# Tuning a minibinder against a phage terminase small subunit

The target is a terminase small subunit from Caudoviricetes: MARRSNLQIYIDNVAIAAKRKLTAAEKAKLVKAYNAGDGRVSADTASEIIHKGKPSVGQRAAYDDLNKQAQKQSSEELVDSRSTLYGTFCGRADLTVDLMERLQKHPKWPAIPSWGKWALTMLVEKIGRIVEGDPSYDDNWKDIGGYAELARRNSVGEKA

The starting binder has 86 residues in four helices: SKDENFIHMTLKYILKKLRKKVKKSDDPDKKDKLKMIKQLQKLLKKGDKKKFKDVLEEVIIALDLSGGAFDSEGTDGRIMLKIMQQ

Backbone model:
């Protein structure tokens, strides 16, 4: 079983304190608050997300403890989690960045209309996923075709 | 403008694809995610760009929490969010 990140530990602990399953929207709002507060979420913020209001005295204490507990648990798990997470993440981005930099250096790049630059960015992202990931995953190939067709339609003035 | 038209076409494509993929998945938050995606589709039709960006960010976060199952769609959504913030 994979180790939980500090953020996952915090969200799980909020669910325990709330004594219910959190919705995907609630979890997303907690993540936003967690990131905005650099790993610290006030009991007031947590209660507004979970209970749509200010915490009771007991809830305030419970939610404040969850921040402390998550930070401690994160320290203990962080060493192992970082090696696992970052090792998986790093390889995929390098080719896409290199390809985009090469395109952006071309003297005609500034003259490409914004929508064209955006379409090319989407295509390059998929090329990177094919080369550095699993070339048998048909979804990346489908998206190359899909984004190219959207660009084609847009170029001739077809409306959404 | 062609810029706005491309953004709309692309968001429509991404959301339609994402909805189908989540619907077919074993994701434990499937029902919640489908509700959020349907809200985005409604906001796109309505033209409420400000609220659309807020909910899109939350959807991207919800996808990230699924452990990579929707990483491609999350990345596409993040690219579009950056474009809309320009």
């Amino acid at each position: 079983m994979a180790r939980r990140s500090n953020l996952q530990i915090y969200i799980d602990n909020v669910a325990i304190a709330a004594k219910r399953k959190l919705t995907a929207a609630e979890k997303a709002k907690l993540v936003k608050a967690y990131n905005a507060g650099d790993g610290r979420v006030s009991a007031d913020t947590a209660s507004e997300i979970i209970h749509k209001g200010k915490p009771s005295v007991g809830q305030r204490a419970a939610y404040d403890d969850l921040n402390k507990q998550a930070q401690k648990q994160s320290s203990e798990e962080l060493v192992d989690s970082r090696s696992t997470l970052y090792g998986t993440f790093c390889g995929r981005a390098d080719l896409t960045v290199d390809l985009m930099e090469r395109l952006q250096k071309h003297p005609k790049w500034p003259a490409i209309p914004s929508w064209g630059k955006w379409a090319l960015t989407m295509l390059v992202e998929k090329i990177g996923r094919i080369v550095e990931g699993d070339p048998s995953y048909d979804d990346n190939w489908k998206d190359i075709g899909g984004y190219a067709e959207l660009a084609r339609r847009n170029s001739v003035g077809e409306k959404a | 403008s062609k810029d706005e038209n491309f953004i709309h076409m692309t968001l429509k494509y991404i959301l339609k694809k994402l909805r189908k993929k989540v619907k077919k998945s074993d994701d434990p938050d499937k029902k919640d995610k489908l509700k959020m995606i349907k809200q985005l589709q409604k906001l796109l039709k309505k033209g409420d760009k400000k609220k659309f960006k807020d909910v899109l960010e939350e959807v991207i976060i919800a996808l990230d929490l699924s452990g990579g199952a929707f990483d491609s769609e999350g990345t596409d959504g993040r690219i579009m969010l950056k474009i809309m913030q320009q």

Binder helix 1 lies along the target's Trp115, Trp118, Tyr147 and Leu150, with acidic Asp139 and Asp143 at one end. Helix 4 meets the target's Met122, Lys126 and Arg129, while helices 2 and 3 reach the stretch around target Ala24 to Lys32.

Every structure and binding effect here is a computational prediction, with nothing measured at the bench. Each candidate is built on, and compared with, the best design so far: the template. Residues belong to the binder unless marked as the target's.

## T10V + K53I + I83V

Q: Does T10V + K53I + I83V affect binding?

A: It isn't predicted to, so the template stays. In helix 1, Val10 trades threonine's contact with target Tyr147 for one with target Met122. Val83 still rests against target Trp118, and position 53 makes no lasting contact either way. Lys17 loses its salt bridge to target Asp139.

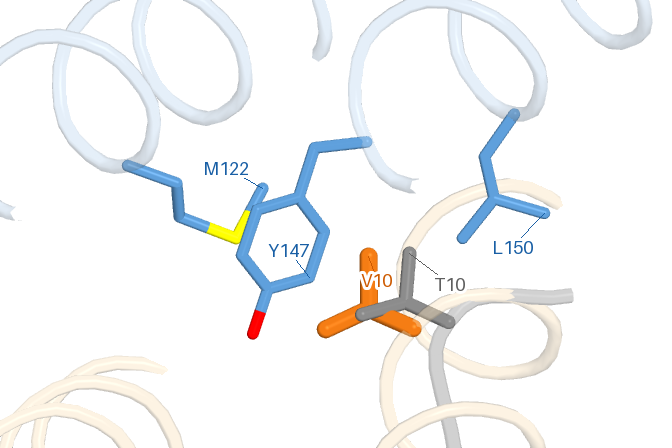
T10V, with the old side chain gray, the new one orange, and target Met122, Tyr147 and Leu150 blue. In every panel, a dashed line is a polar contact in that particular model; only those that persist from model to model count as bonds in the text.

## N5L + F6M + D29Y

Q: What is the expected outcome of N5L + F6M + D29Y?

A: Probably much weaker binding, and the complex cannot be modelled reliably. In the template, Asn5 hydrogen-bonds to target Asn154 and the target's tail, Phe6 nestles against target Trp115, Trp118 and Leu150, and loop residue Asp29 pairs with target lysines. Losing any of these could be responsible.

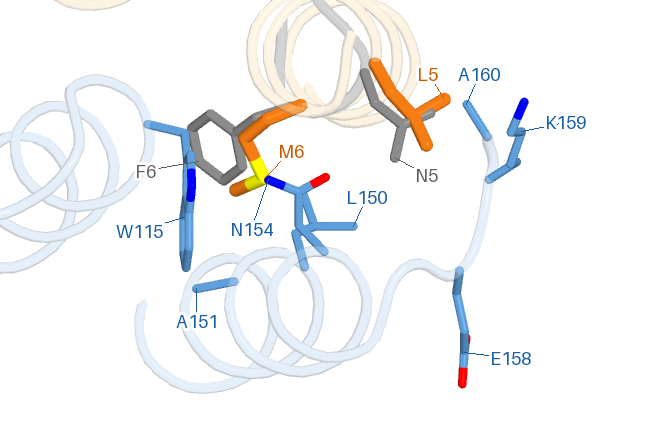
F6M and N5L, overlaid on the template's pose near target Trp115, Leu150 and Asn154.

## K2G + Y13F + L65I

Q: Will K2G + Y13F + L65I let the binder engage more strongly?

A: No, it is predicted to engage far less strongly. Phe13 keeps tyrosine's ring contacts but has no hydroxyl to bond with target Asp143, and Lys17 again lets go of target Asp139. Gly2 gives up target Trp115, and Ile65 gives up target Val31. The hydroxyl is one plausible cause among several.

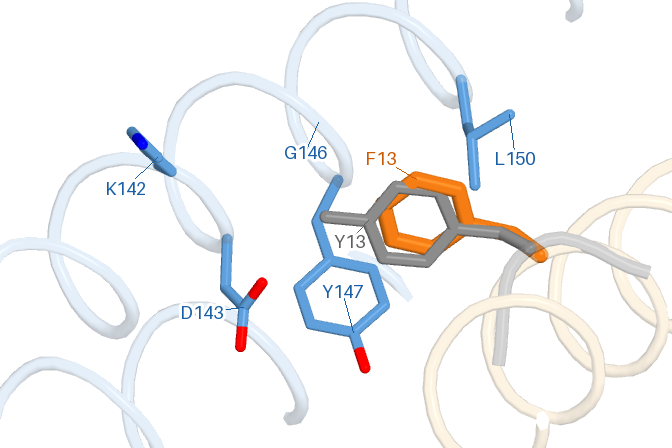
Y13F beside target Asp143, Tyr147 and Leu150.

## D3N + D32E + I61D

Q: I need a binder at least as good as the template. Does D3N + D32E + I61D clear that bar?

A: Yes, the prediction surpasses it, making this the new template. Asn3 keeps aspartate's hydrogen bond to the backbone of target Trp115, without the charge. Glu32 and Asp61, in helices 2 and 3, drop their contacts around target Ala24 and Val31 as the binder repositions. Those losses don't explain the gain, but suggest the contacts were dispensable.

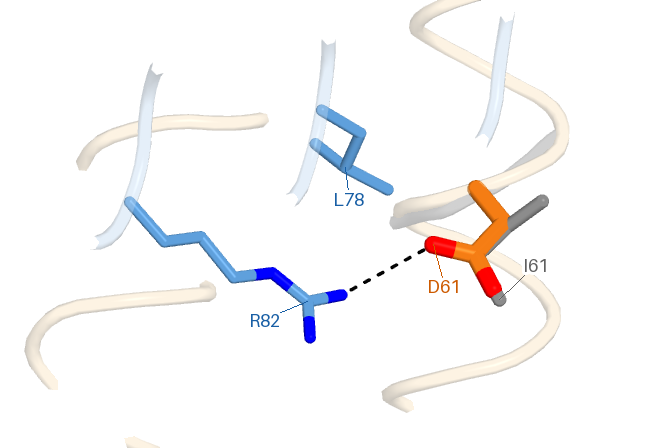
I61D with target Leu78 and Arg82, the old binder overlaid on the new pose.

## K2Q + K12E + Y13L

Q: Is K2Q + K12E + Y13L better, worse or a tie?

A: Much worse, as modelled. Leu13 still touches target Tyr147 and Leu150 but cannot hydrogen-bond to target Asp143. Gln2 stays against target Trp115, and position 12 had little contact to lose. The binder shifts, loosening Asn5 from the target's tail. Greasy contact alone may be insufficient at position 13.

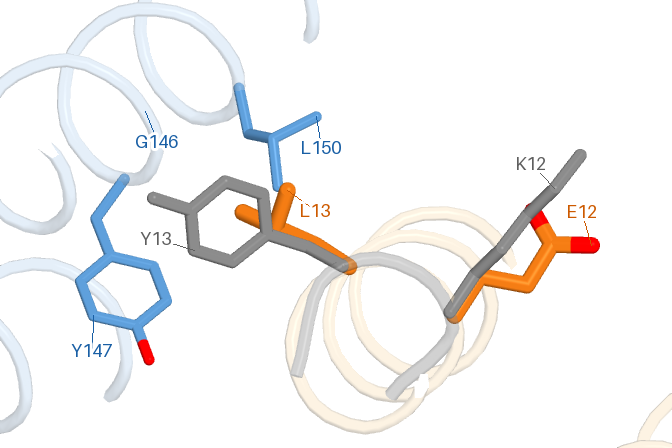
Y13L and K12E, with target Gly146, Tyr147 and Leu150.

## N3Y + I14M + K82I

Q: Does N3Y + I14M + K82I change binding?

A: It seems to: predicted binding weakens. Tyr3 leans on target Ser114 and Trp115 but loses asparagine's backbone hydrogen bond. Met14 remains marginal, while Ile82 newly reaches target Trp118. In the shifted pose, Phe6 and Ile7 leave that tryptophan, so helix 4 may gain at helix 1's expense.

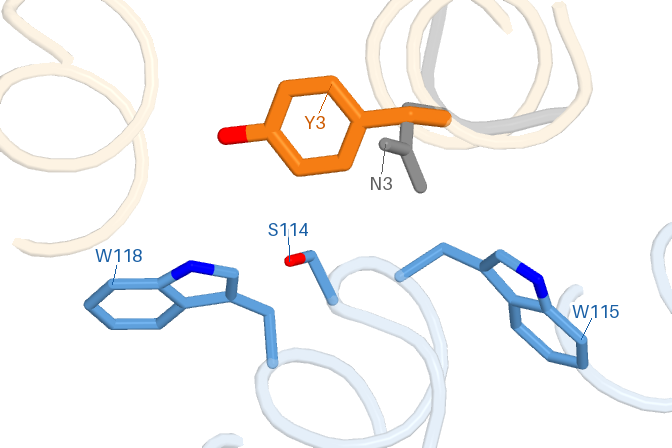
N3Y near target Ser114, Trp115 and Trp118.

## D64S + L65F + D71S

Q: What should we expect from D64S + L65F + D71S?

A: Probably diminished binding. Positions 64 and 65 make little contact before or after. The clearer change is in helix 4, where Asp71 had a salt bridge and a backbone hydrogen bond with target Arg129. Neutral Ser71 only grazes it, which plausibly accounts for the drop.

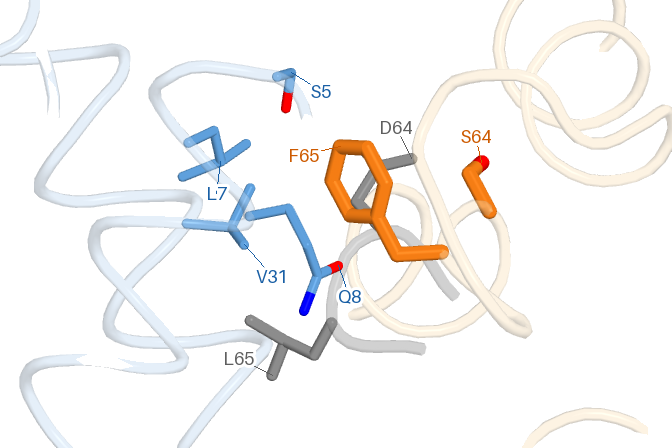
L65F and D64S near target Leu7, Gln8 and Val31.

## K17Y + E57D + R78E

Q: Will K17Y + E57D + R78E tighten the binder's hold?

A: No, the predicted hold is far weaker, with no dependable binding pose. Lys17 had bridged target Asp139 and Asp143, a job uncharged tyrosine cannot do. Glu78 reverses the charge of an arginine that lay against target Leu78, while position 57 had no stable partner.

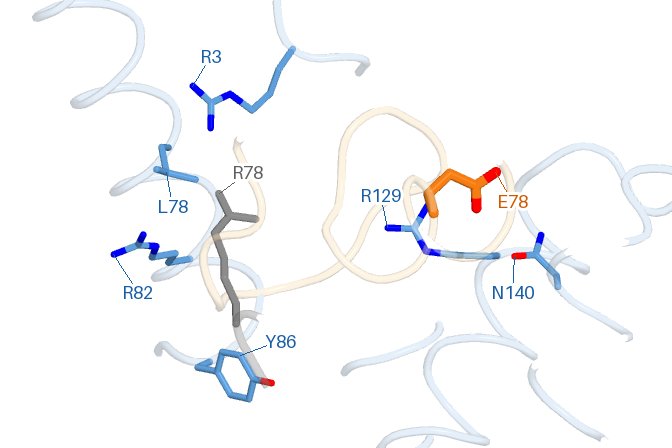
R78E, overlaid on the template's pose near target Leu78, Arg82 and Arg129.

## P28A + E57D + R78D

Q: Is P28A + E57D + R78D at least as good as the template?

A: No, the prediction falls short. Positions 28 and 57 stay off the interface. Asp78 touches target Met1 in place of target Leu78, and the shift pulls Asn3 and Ile7 off target Trp118. Both candidates with an acid at 78 fare poorly, though both also carry E57D.

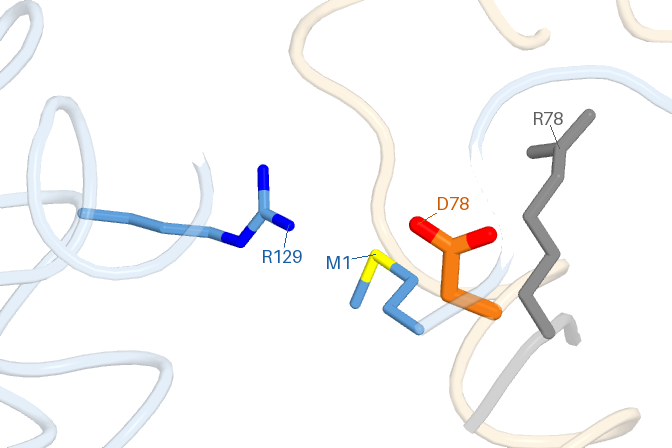
R78D with target Met1 and Arg129.

## K2H + Y13L + D76I

Q: Better, worse or tie for K2H + Y13L + D76I?

A: Far worse by prediction, and no trustworthy complex emerges. Asp76, in helix 4, had paired with target Lys126 and hydrogen-bonded to target Tyr147. Isoleucine can do neither. The candidate also removes the Tyr13 hydroxyl and replaces Lys2 beside target Trp115, so the cause is unresolved.

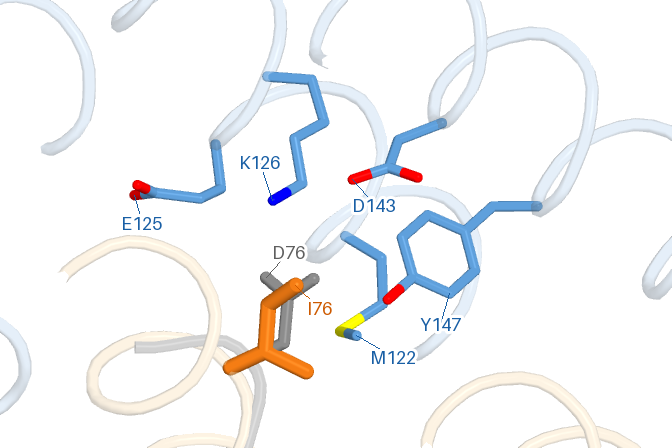
D76I, overlaid on the template's pose among target Met122, Lys126 and Tyr147.

## K2A + I60L + Q86L

Q: Does K2A + I60L + Q86L make a difference to binding?

A: It doesn't appear to in the model, and the template stands. Ala2 loses lysine's contact with target Trp115 but retains the backbone hydrogen bond to target Asn154. Position 60 remains uninvolved, and position 86 still just brushes target Trp118. The lysine side chain therefore looks optional.

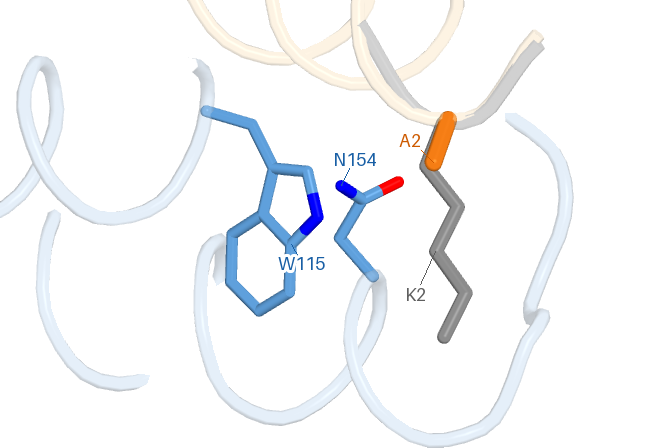
K2A beside target Trp115 and Asn154.

## I7W + L65H + I79F

Q: What is the likely result of I7W + L65H + I79F?

A: Probably unchanged binding, so nothing is carried forward. In helix 4, Phe79 leaves target Glu125 and spreads across target Phe89, Trp118, Thr121 and Met122. Meanwhile Trp7 only skims target Trp118, which isoleucine had contacted well, and His65 has no partner. Gains and losses may cancel.

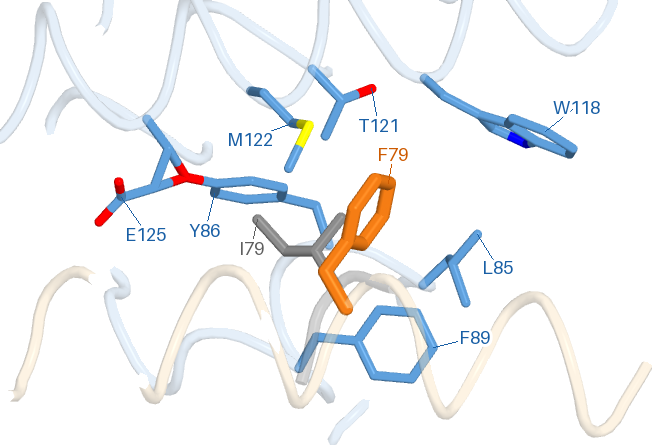
I79F among target Phe89, Trp118, Thr121 and Met122.

## N5I + F6Y + L65Y

Q: Will N5I + F6Y + L65Y engage the target more strongly?

A: No, less strongly, according to the prediction. Ile5 forfeits asparagine's hydrogen bonds. Tyr6 bonds to the backbone of target Ala119 but loses target Leu150, Ala151 and Asn154, and Met9 also pulls away from target Leu150. Tyr65's new contacts with target Ile11 and Lys27 apparently cannot compensate.

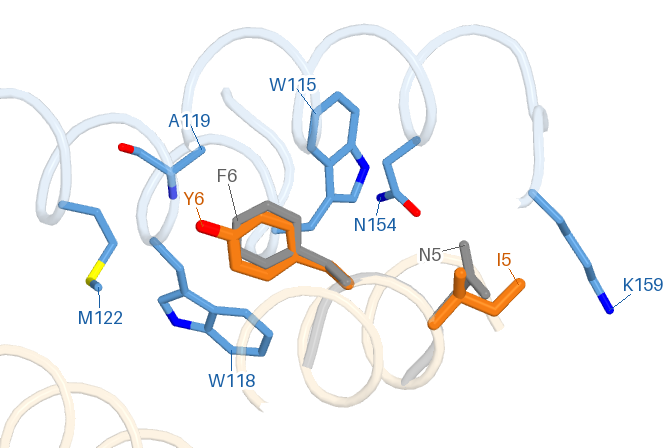
F6Y and N5I near target Trp115, Ala119 and Asn154.

## K2W + I79L + I83F

Q: Does K2W + I79L + I83F measure up to the template?

A: No, it is predicted to fall far short. Trp2 moves to target Ser114, losing the backbone bond to target Asn154. Leu79 keeps target Met122, and Phe83 touches both it and target Trp118. Asn3 and Ile7 lose their grip, suggesting that the added bulk displaces helix 1.

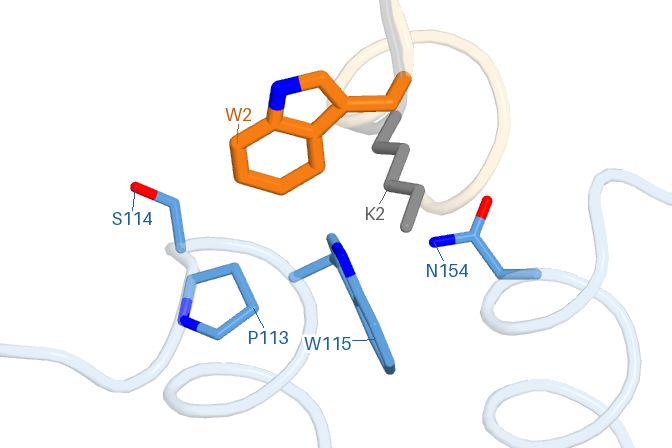
K2W near target Ser114, Trp115 and Asn154.

## T10V + K53I + I79M

Q: How would you tag T10V + K53I + I79M: better, worse or tie?

A: Better, as computed, and it becomes the template. Val10 keeps threonine's contact with target Tyr147 and adds target Met122. Met79 stays on that methionine while leaving target Glu125, and Met80 joins in. Ile53 makes no lasting contact. A fuller hydrophobic cluster plausibly helps. T10V and K53I tied earlier, but with another partner and template, so I79M cannot take sole credit.

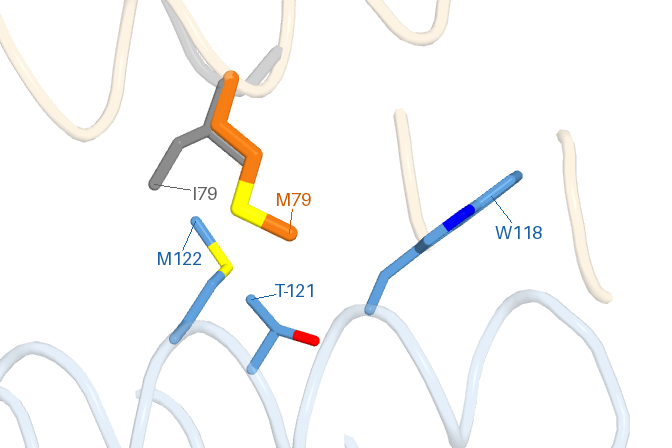
I79M beside target Trp118, Thr121 and Met122.

## I14R + E58L + D76E

Q: Does I14R + E58L + D76E alter binding?

A: It seems to: predicted binding weakens sharply. The longer Glu76 keeps the hydrogen bond to target Tyr147 but loses the salt bridge to target Lys126. Formerly marginal position 14 now pairs with target Asp143, yet puts positive charge near that lysine. Leu58 makes no contact, and the shift breaks Asp71's bridge to target Arg129.

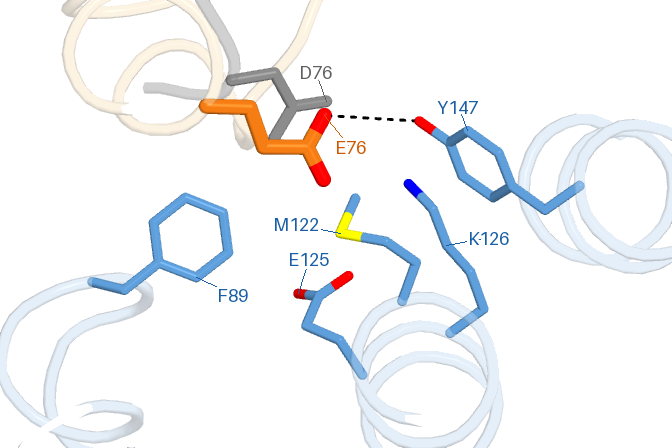
D76E among target Glu125, Lys126 and Tyr147.

## Y13H + D76F + I83T

Q: What outcome is expected for Y13H + D76F + I83T?

A: Probably greatly diminished binding. His13 loses the hydrogen bond to target Asp143. Phe76 lies against target Met122 and Glu125, abandoning aspartate's polar links, and Thr83 hardly reaches target Trp118. Glu73 picks up target Lys126 in the shifted pose, but that seems a poor substitute.

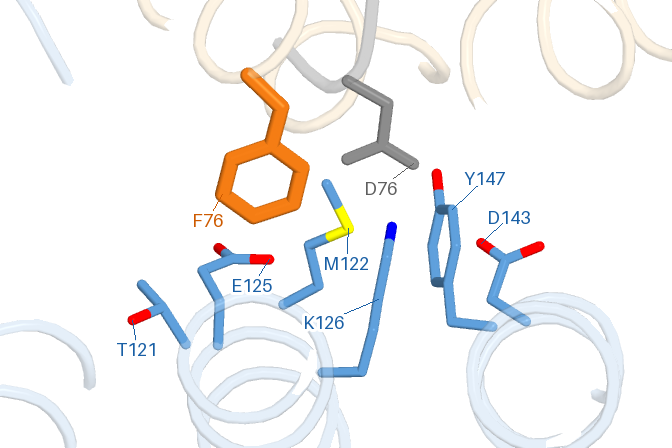
D76F among target Met122, Glu125, Lys126 and Tyr147.

## H8S + K12E + D64M

Q: Will H8S + K12E + D64M bind more strongly?

A: No, about as strongly in the prediction, so the template is kept. Ser8 loosens histidine's contact with target Ala160, while positions 12 and 64 make only glancing contacts before and after. These edge positions seem tolerant, even of a charge reversal at 12.

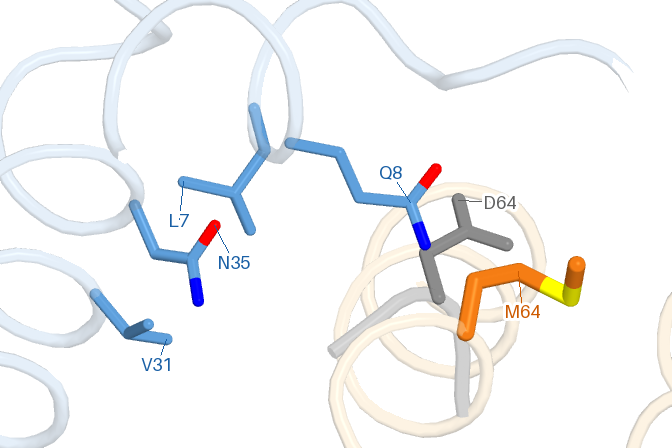
D64M near target Leu7, Gln8, Val31 and Asn35.

## The final design

The best design overall carries D3N + T10V + D32E + K53I + I61D + I79M: SKNENFIHMVLKYILKKLRKKVKKSDDPDKKEKLKMIKQLQKLLKKGDKKKFIDVLEEVIDALDLSGGAFDSEGTDGRMMLKIMQQ

It is predicted to bind far better than the start, with a confidently modelled interface.

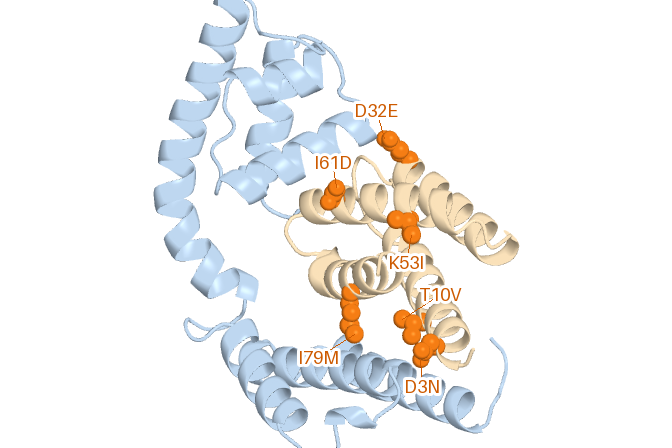
The final complex, with the target pale blue, the binder pale orange and the mutated side chains as orange spheres.

## What this target wants

The predictions favor an interface carried by helices 1 and 4, though every candidate combines mutations, so each preference is an inference.

In helix 1, they favor Asn3 and Asn5 for hydrogen bonds, Phe6 against the target's tryptophans and Leu150, and Lys17 facing target Asp139 and Asp143. Tyr13 offers both a ring for target Tyr147 and a hydroxyl for target Asp143, and every candidate replacing it is predicted to be far weaker.

In helix 4, they favor short, acidic Asp76 for target Lys126 and Tyr147, and Asp71 for target Arg129. Between the helices, hydrophobic Val10, Met79 and Met80 suit target Met122, while Ile7 and Ile83 cover target Trp118.

The predictions argue against bulky aromatics at positions 2 and 3, acids at 78, and trading the polar anchors for greasy side chains. Positions 8, 12, 53, 60, 64 and 86 appear to leave more freedom.